The target was the sporulation initiation phosphotransferase B C-terminal domain-containing protein from Bacillaceae.

Target sequence: MKNNLNEWNIVDLLSHSRHDWMNKLQLIKGNLSLQKYDRVNDIIEEVIIESQQESKLCNLKMPEFASYLLTFNWSNHHLLLEYEILGDIRSLEPFDEAVTKWSRSFLDILENIVDKCSENHVNITIDLNTSEAGVRFFFDFNGIINDTDHIENWLKAIDHSQLVVNEYHVDTYELTTVISFGI

Starting minibinder: LSSSSGGSSSARRRRFRRELRDLQDFRDRMLSEIGKLKDLMTPEQYEKLRSAFLGVFDRPLARWLAQQ

Co-folded model of the target and the binder:
């Protein structure tokens, strides 16, 4: 069994979270010392929202996917990744391996074909509001893609029984795609 | 992350336990620091900040330990 949240993954995740929390707290303390109370409120709201999304991600019973998303920005990528979860949390355990493999392949291809001098952003929306049994993953890229044909051809090749690539749009400055499970 | 087996399993477990204790000490220090800000925010903001920290830190660790 691959344990993405085994003893070393947990320590690494918590160690990085430690640094993030130290930075958040110092930012709050600094703005309090400058009497910027509106800014402090904004920072606290941001921390709450980020922490709620992280908690939602960790409660989906997808340890491989959660570890992949939470550690993605730690590497020296030319992609910045953000995510959000919509809807009431439920277990997505059966889909963990498949969505992680697909997402890793997708983002690896994208990394190799984006303009290295541009800001390239990927947002992943995990939408639990669709059907009671199904889930959709929206991938939204904004940046510059140097080889749109490569990624478009890859998206056309659907070869997994659990997973459906419902739709996609690819041009130089944006890419959107939706994959779904259990619909 | 080194996967070399140069050390014994006892040394590996000792290192893991030490790092886990360090993280638990950090949790306690952060809760103390967050507590110092309690009077500078509303009770709702304070509880949400505290719960956000504990949710990110304690829940995954506790779940992992329960599965071992």
């Amino acid at each position: 069994m691959k344990n993405n949240l085994n003893e070393w993954n947990i320590v690494d995740l918590l160690s990085h979270s430690r640094h993030d929390w130290m930075n958040k707290l110092q930012l709050i303390k600094g703005n309090l010392s400058l009497q910027k109370y509106d800014r402090v409120n904004d920072i606290i709201e941001e921390v709450i929202i980020e922490s709620q999304q992280e908690s939602k991600l960790c409660n989906l019973k997808m340890p491989e996917f959660a570890s992949y998303l939470l550690t993605f920005n730690w590497s020296n990528h030319h992609l910045l990744l953000e995510y959000e979860i919509l809807g009431d949390i439920r277990s997505l355990e059966p889909f963990d391996e498949a969505v992680t493999k697909w997402s890793r392949s997708f983002l690896d291809i994208l990394e190799n074909i984006v303009d290295k001098c541009s800001e390239n952003h990927v947002n992943i929306t995990i939408d639990l509001n669709t059907s009671e049994a199904g889930v959709r993953f929206f991938f939204d890229f904004n940046g510059i893609i140097n080889d749109t044909d490569h990624i478009e051809n890859w998206l056309k090749a659907i070869d997994h029984s659990q997973l459906v690539v419902n739709e996609y749009h690819v041009d130089t400055y944006e890419l959107t795609t939706v994959i779904s499970f259990g619909i | 992350l080194s996967s070399s087996s140069g050390g014994s399993s006892s040394a590996r477990r000792r290192r893991f336990r030490r790092e886990l204790r360090d993280l638990q000490d950090f949790r306690d220090r952060m809760l103390s620091e967050i507590g110092k800000l309690k009077d500078l925010m509303t009770p709702e903001q304070y509880e949400k900040l505290r719960s956000a920290f504990l949710g990110v830190f304690d829940r995954p660790l506790a779940r992992w330990l329960a599965q071992q």

All structures and binding changes here were computed, not measured.

## Trial 1: Lys48→Tyr

With Lys48→Tyr, the binder's predicted affinity was lower than at the start. Lys48, on the binder's second helix, had rested against target Ile48. The tyrosine variant could not be placed reliably on the target, so its contacts offered no explanation. The starting design remained the incumbent, the best design so far.

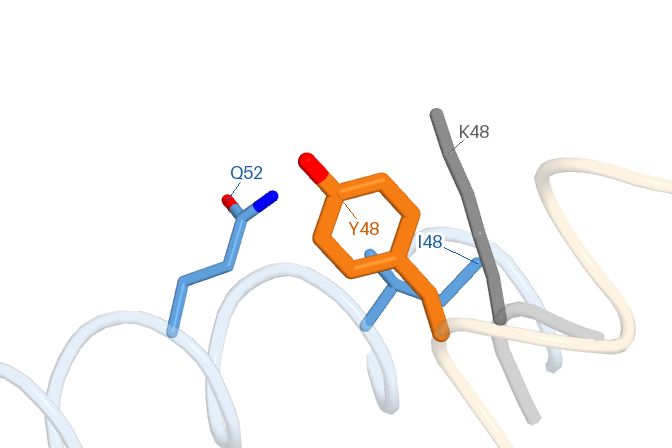
Lys48→Tyr beside target Ile48 and Gln52, with the old side chain gray, the new one orange and target residues blue. Here and below, any dashes link polar atoms that lie close in one sampled model; a bond that most other predictions lack is treated as absent in the text.

## Trial 2: Met41→Leu

Binding was modeled for Met41→Leu, and the mutation helped. In the loop between the binder's helices, methionine had touched target Ile44. Leucine kept that contact and also reached target Leu32, suggesting that its branched shape fitted better between these hydrophobic side chains. Binder Ala52 lost its contact with target Trp21, but Leu41 was carried forward.

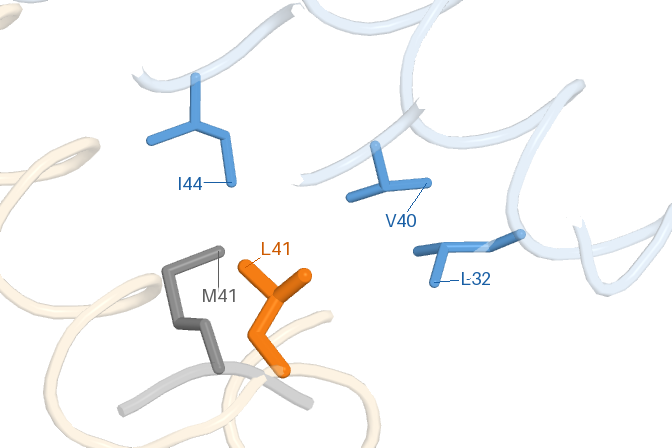
Met41→Leu with target Leu32, Val40 and Ile44.

## Trial 3: Leu23→Phe

For Leu23→Phe, the prediction was essentially unaltered binding. On the binder's first helix, leucine had met target Leu14 and Arg18, whereas phenylalanine met Ile10 and Leu14. Binder Met30 and Glu33 both lost touch with target Leu25, perhaps offsetting the new hydrophobic contact. The incumbent stayed.

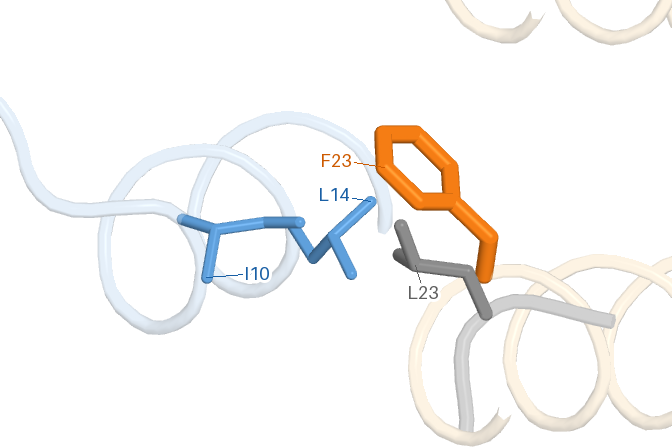
Leu23→Phe near target Ile10 and Leu14, with the old binder laid onto the new pose.

## Trial 4: Gln45→Glu and Val56→His

Adding Gln45→Glu and Val56→His to the second helix was predicted to tighten binding. Glu45 stayed against target Asn41 and Ile44 but lacked glutamine's hydrogen bond to Asn41. Val56 had touched target Ser51 and Glu54; histidine hydrogen-bonded to target Ser17 and Glu54 and leaned on Trp21.

A ring that can both donate and accept hydrogen bonds plausibly suited this partly polar patch, though this trial could not separate the mutations. Both entered the incumbent.

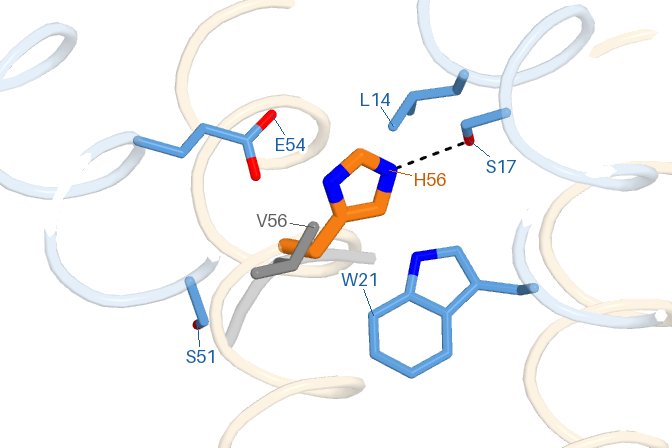
Val56→His among target Leu14, Ser17, Trp21, Ser51 and Glu54.

## Trial 5: Phe57→Ile

In this binder, Phe57→Ile hardly altered computed binding. The second-helix phenylalanine had sat against target Leu14, which the smaller isoleucine only grazed. The binder shifted, bringing its Phe26 onto target Leu14 and Ser17 and away from Met22. That rearrangement may have compensated for the missing ring. The incumbent kept Phe57.

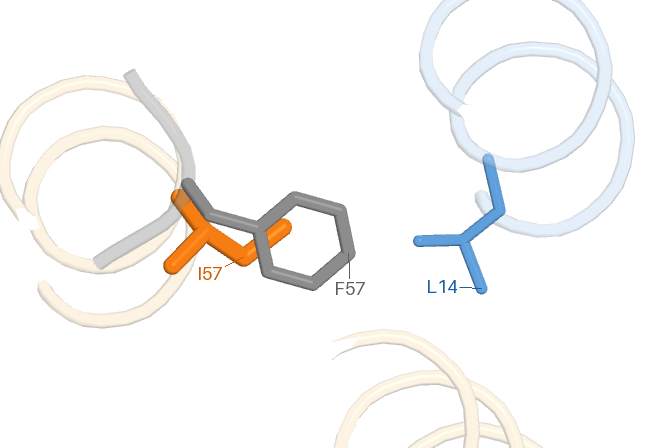
Phe57→Ile beside target Leu14.

## Trial 6: Glu19→Phe and Phe26→Asp

Modeled together, Glu19→Phe and Phe26→Asp appeared to impair binding severely. On the first helix, position 19 touched target Val11 with either side chain. Phe26 had lain against target Arg18 and Met22; aspartate formed a salt bridge with Arg18 but no longer reached Met22.

The charge pair may have been a poor substitute for a broad hydrophobic ring, although either mutation could have contributed. Neither was kept.

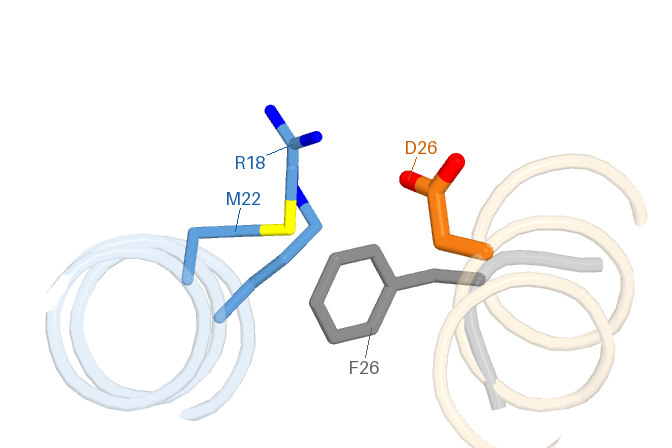
Phe26→Asp with target Arg18 and Met22.

## Trial 7: Gln67→Leu

The Gln67→Leu variant's predicted affinity was about the same as the incumbent's. Near the end of the second helix, neither side chain made lasting contact with the target, so the added hydrophobic surface presumably had nothing to cover. Gln67 stayed.

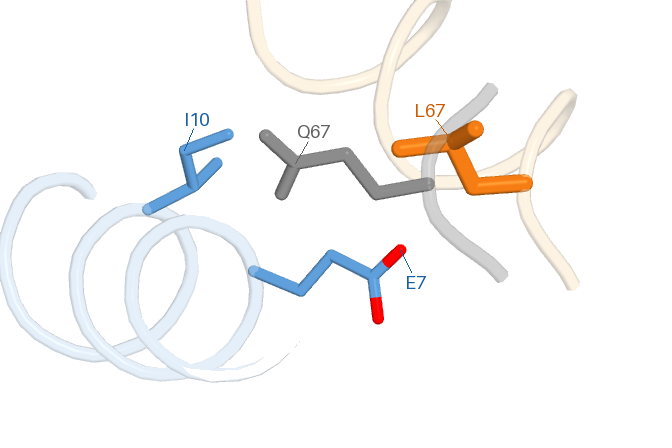
Gln67→Leu with target Glu7 and Ile10.

## Trial 8: Phe26→Asp and Leu37→Lys

Binding was computed for Phe26→Asp with Leu37→Lys, and the pair hurt it badly. On the first helix, Phe26 had contacted target Arg18 and Met22, while Leu37 had brushed target Leu25, Ile28, Lys29 and Leu32. No trustworthy bound arrangement emerged for the variant, and it was dropped.

Both mutations put charge near hydrophobic surface. The large losses in both Asp26 variants cast suspicion on that mutation, but it was not tested alone.

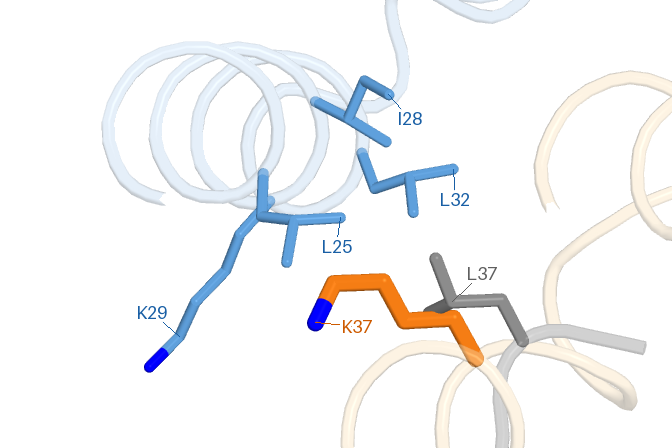
Leu37→Lys near target Leu25, Ile28, Lys29 and Leu32.

## Trial 9: Leu23→Phe

For Leu23→Phe, now alongside Glu45 and His56, the model indicated impaired binding. In this incumbent, Leu23 nestled among target Val11, Leu14, Ser15 and Arg18, whereas phenylalanine reached only Ile10 and Leu14. Among other changes, binder Phe26 lost target Met22. The ring may have disturbed a site that leucine already filled well, and it was not kept.

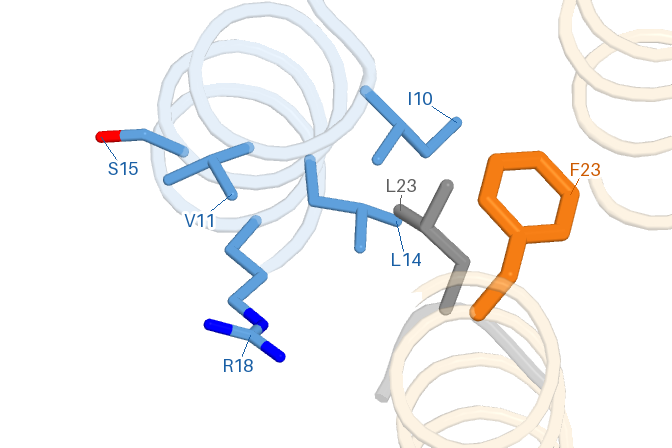
Leu23→Phe among target Ile10, Val11, Leu14, Ser15 and Arg18.

## Trial 10: Arg59→Gly

Introducing Arg59→Gly was predicted to make little difference to binding. The second-helix arginine had hydrogen-bonded to target Ser55, while glycine made no persistent contact. The binder shifted, trading contacts along its first helix. Either the hydrogen bond was worth little or the new placement may have made up for it. The incumbent was unchanged.

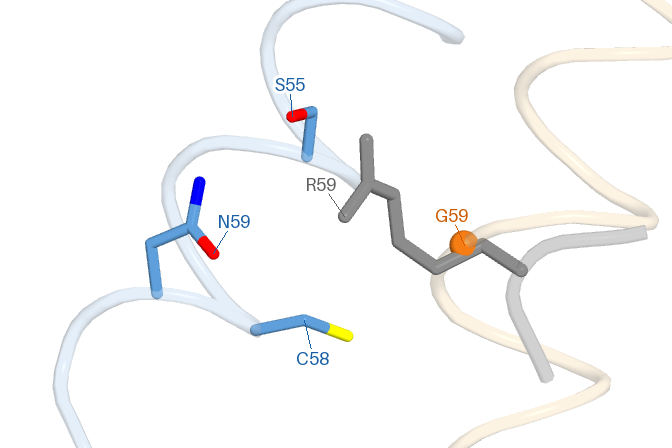
Arg59→Gly with target Ser55, Cys58 and Asn59.

## Trial 11: Pro60→Met

In this binder, Pro60→Met greatly boosted predicted binding. Proline had only grazed target Ile10, and methionine lightly touched target Leu13, Leu14 and Ser17. The binder resettled, with its Glu19 and Leu23 gaining target Ile10 and its Phe26 gaining Leu14, while some contacts with target Val11, Met22 and Leu25 disappeared.

Those contacts alone hardly explained so large a gain. Proline lacks the backbone NH that helical hydrogen bonding needs, so replacing it may have let the second helix sit more favorably. Met60 joined the incumbent.

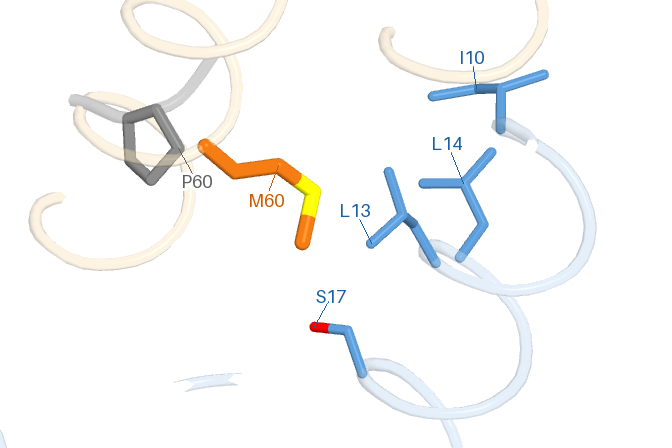
Pro60→Met near target Ile10, Leu13, Leu14 and Ser17.

## Trial 12: Leu37→Phe and Leu40→Met

Leu37→Phe and Leu40→Met were modeled together and appeared to leave binding largely unaffected. Toward the end of the first helix, Leu37 had touched target Lys29, and phenylalanine extended that reach to Leu25, Ile28 and Leu32. Position 40 met target Leu32 either way. The broader contact brought no evident benefit, and both leucines stayed.

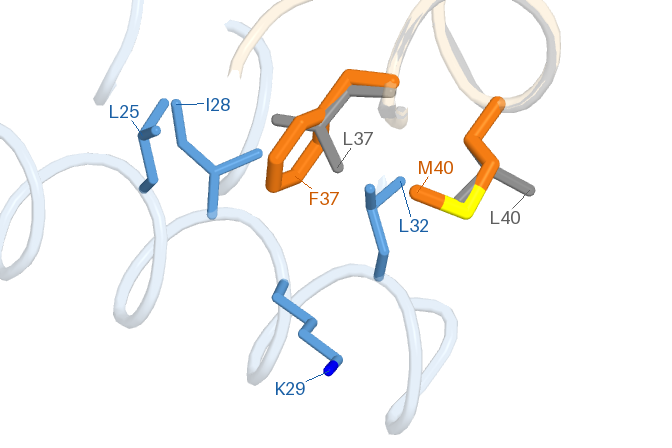
Leu37→Phe and Leu40→Met with target Leu25, Ile28, Lys29 and Leu32.

## Trial 13: Ala52→Tyr

The Ala52→Tyr variant's computed affinity fell below the incumbent's. On the second helix, alanine had skimmed target Trp21, Val47, Ile48 and Ser51. Tyrosine pressed against Ile48 and Ser51, and may have been too bulky for a spot where the two proteins lay close together. Ala52 was retained.

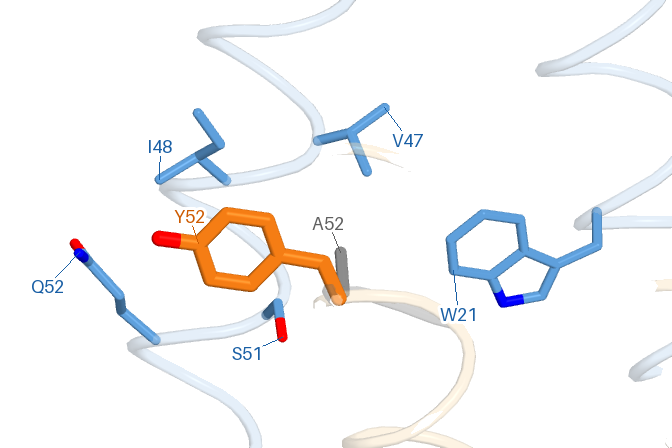
Ala52→Tyr among target Trp21, Val47, Ile48, Ser51 and Gln52.

## Trial 14: Leu61→Phe and Gln67→Glu

Binding was modeled for Leu61→Phe with Gln67→Glu, and the pair neither helped nor hurt appreciably. Neither second-helix position engaged the target consistently before or after, which probably explained why the added ring and charge mattered so little. The incumbent stood.

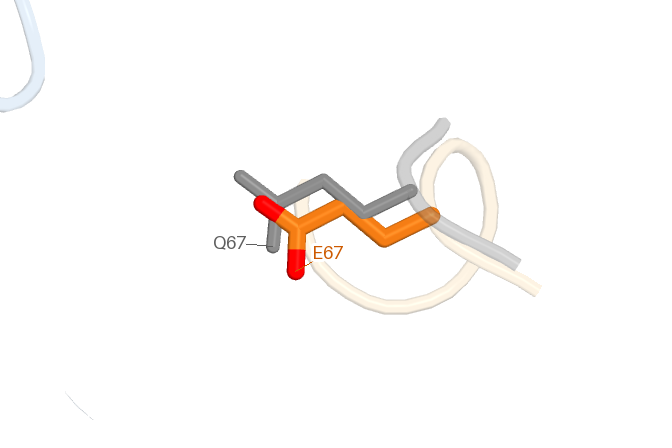
Gln67→Glu, with no target residue close enough to draw.

## Trial 15: Met30→Ile

For Met30→Ile, the model returned roughly unchanged binding. Both side chains reached from the first helix to target Trp21 and Met22, suggesting that either hydrophobic shape could serve. Binder Arg29 also came near target Arg18, a potentially repulsive pairing with no clear net cost. Met30 stayed.

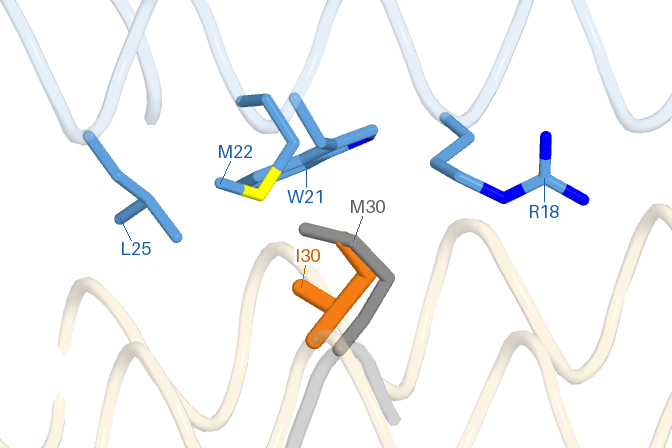
Met30→Ile with target Arg18, Trp21, Met22 and Leu25.

## Trial 16: Ala11→Glu

Adding Ala11→Glu was predicted to leave binding much as it was. Early in the first helix, neither residue had a stable partner on the target, so the new charge probably lay outside the interface. It was not carried forward.

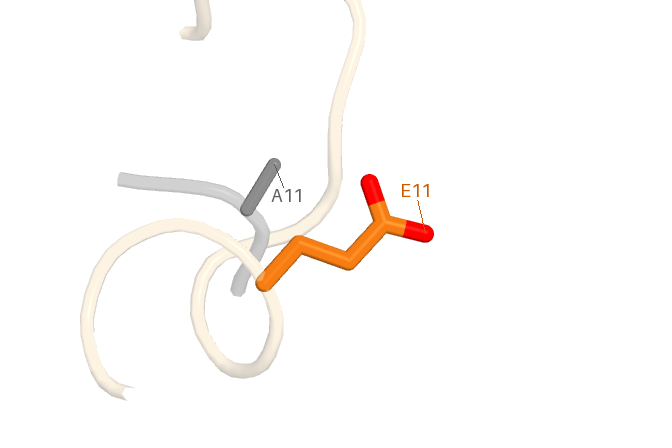
Ala11→Glu, with no target residue near enough to show.

## Trial 17: Glu45→Gln and Ala62→Ser

In this binder, Glu45→Gln with Ala62→Ser did little to alter modeled binding. Gln45 kept target Ile44 and regained its hydrogen bond to target Asn41, while binder Lys48 lost touch with Ile44. Position 62, also on the second helix, made no sustained target contact in either form.

The incumbent stayed. That position 45 could revert so quietly hinted that His56 had supplied most of the gain in trial 4.

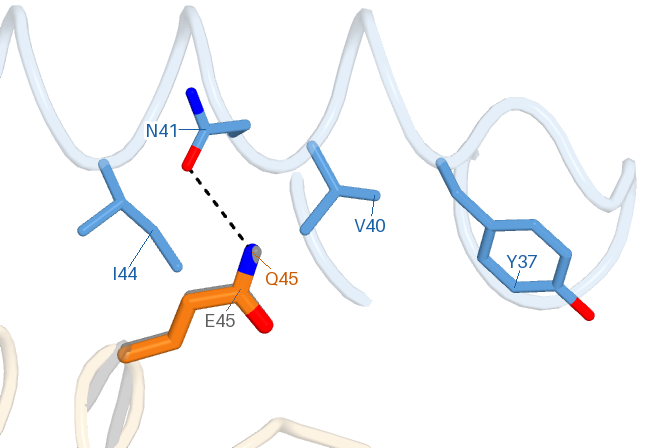
Glu45→Gln near target Tyr37, Val40, Asn41 and Ile44.

## Trial 18: Leu23→Phe

Modeled with Met60 in place, Leu23→Phe appeared to leave binding about the same. Leucine and phenylalanine both contacted target Ile10 and Leu14, so this time the swap cost position 23 no partners. Binder Met60 settled against target Leu14 and Ser17, while binder Arg29 approached the like-charged target Arg18, changes that may have balanced out. Leu23 remained.

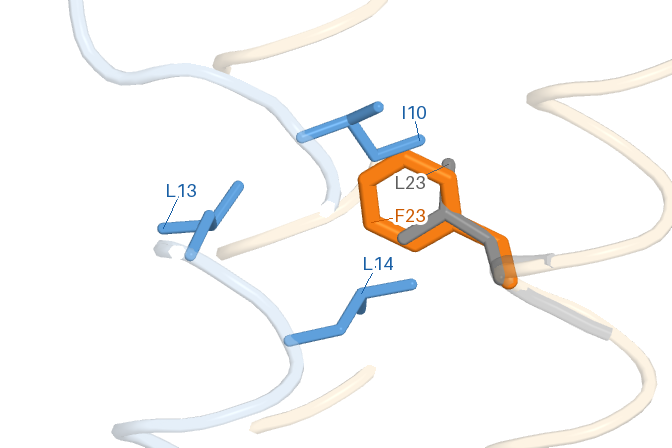
Leu23→Phe beside target Ile10, Leu13 and Leu14.

## The final design

The best design was the one from trial 11, carrying Met41→Leu, Gln45→Glu, Val56→His and Pro60→Met. It was predicted to bind far better than the start, with a confidently modeled interface.

Final sequence: LSSSSGGSSSARRRRFRRELRDLQDFRDRMLSEIGKLKDLLTPEEYEKLRSAFLGHFDRMLARWLAQQ

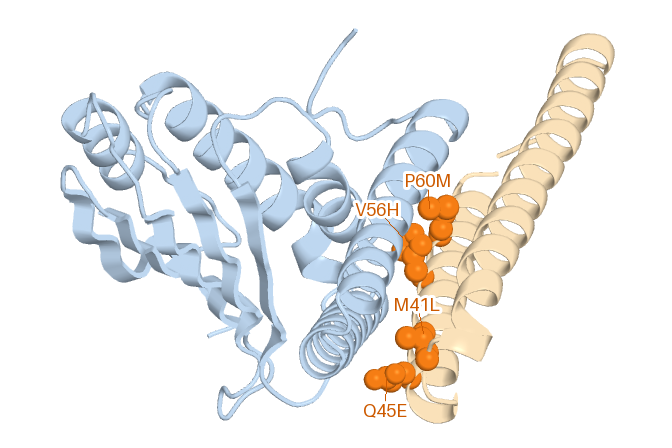
The final complex, with the target pale blue, the binder pale orange and side chains that differ from the start as orange spheres.

## What this target wanted from a binder

The predictions favored a long hydrophobic face laid against the target's helices. Binder Leu23, Phe26 and Trp64 covered the region around target Ile10 and Leu14. Binder Met30 and Phe53 met target Trp21, while binder Ile34 and Leu49 met target Leu25. In the loop, leucine was preferred to methionine at position 41, where it spanned target Leu32 and Ile44.

On the second helix, the favored design matched polar surface with His56, which hydrogen-bonded to target Ser17 and Glu54. Methionine in place of proline at position 60 gave the largest predicted gain, possibly by improving the helix itself.

The predictions argued against tyrosine at binder positions 48 and 52 and, from paired mutations only, against aspartate at 26. Phenylalanine at 23 was neutral or harmful depending on the surrounding design. Hydrophobic swaps at 30, 37, 40 and 57 were tolerated without benefit, and mutations away from the interface made little difference.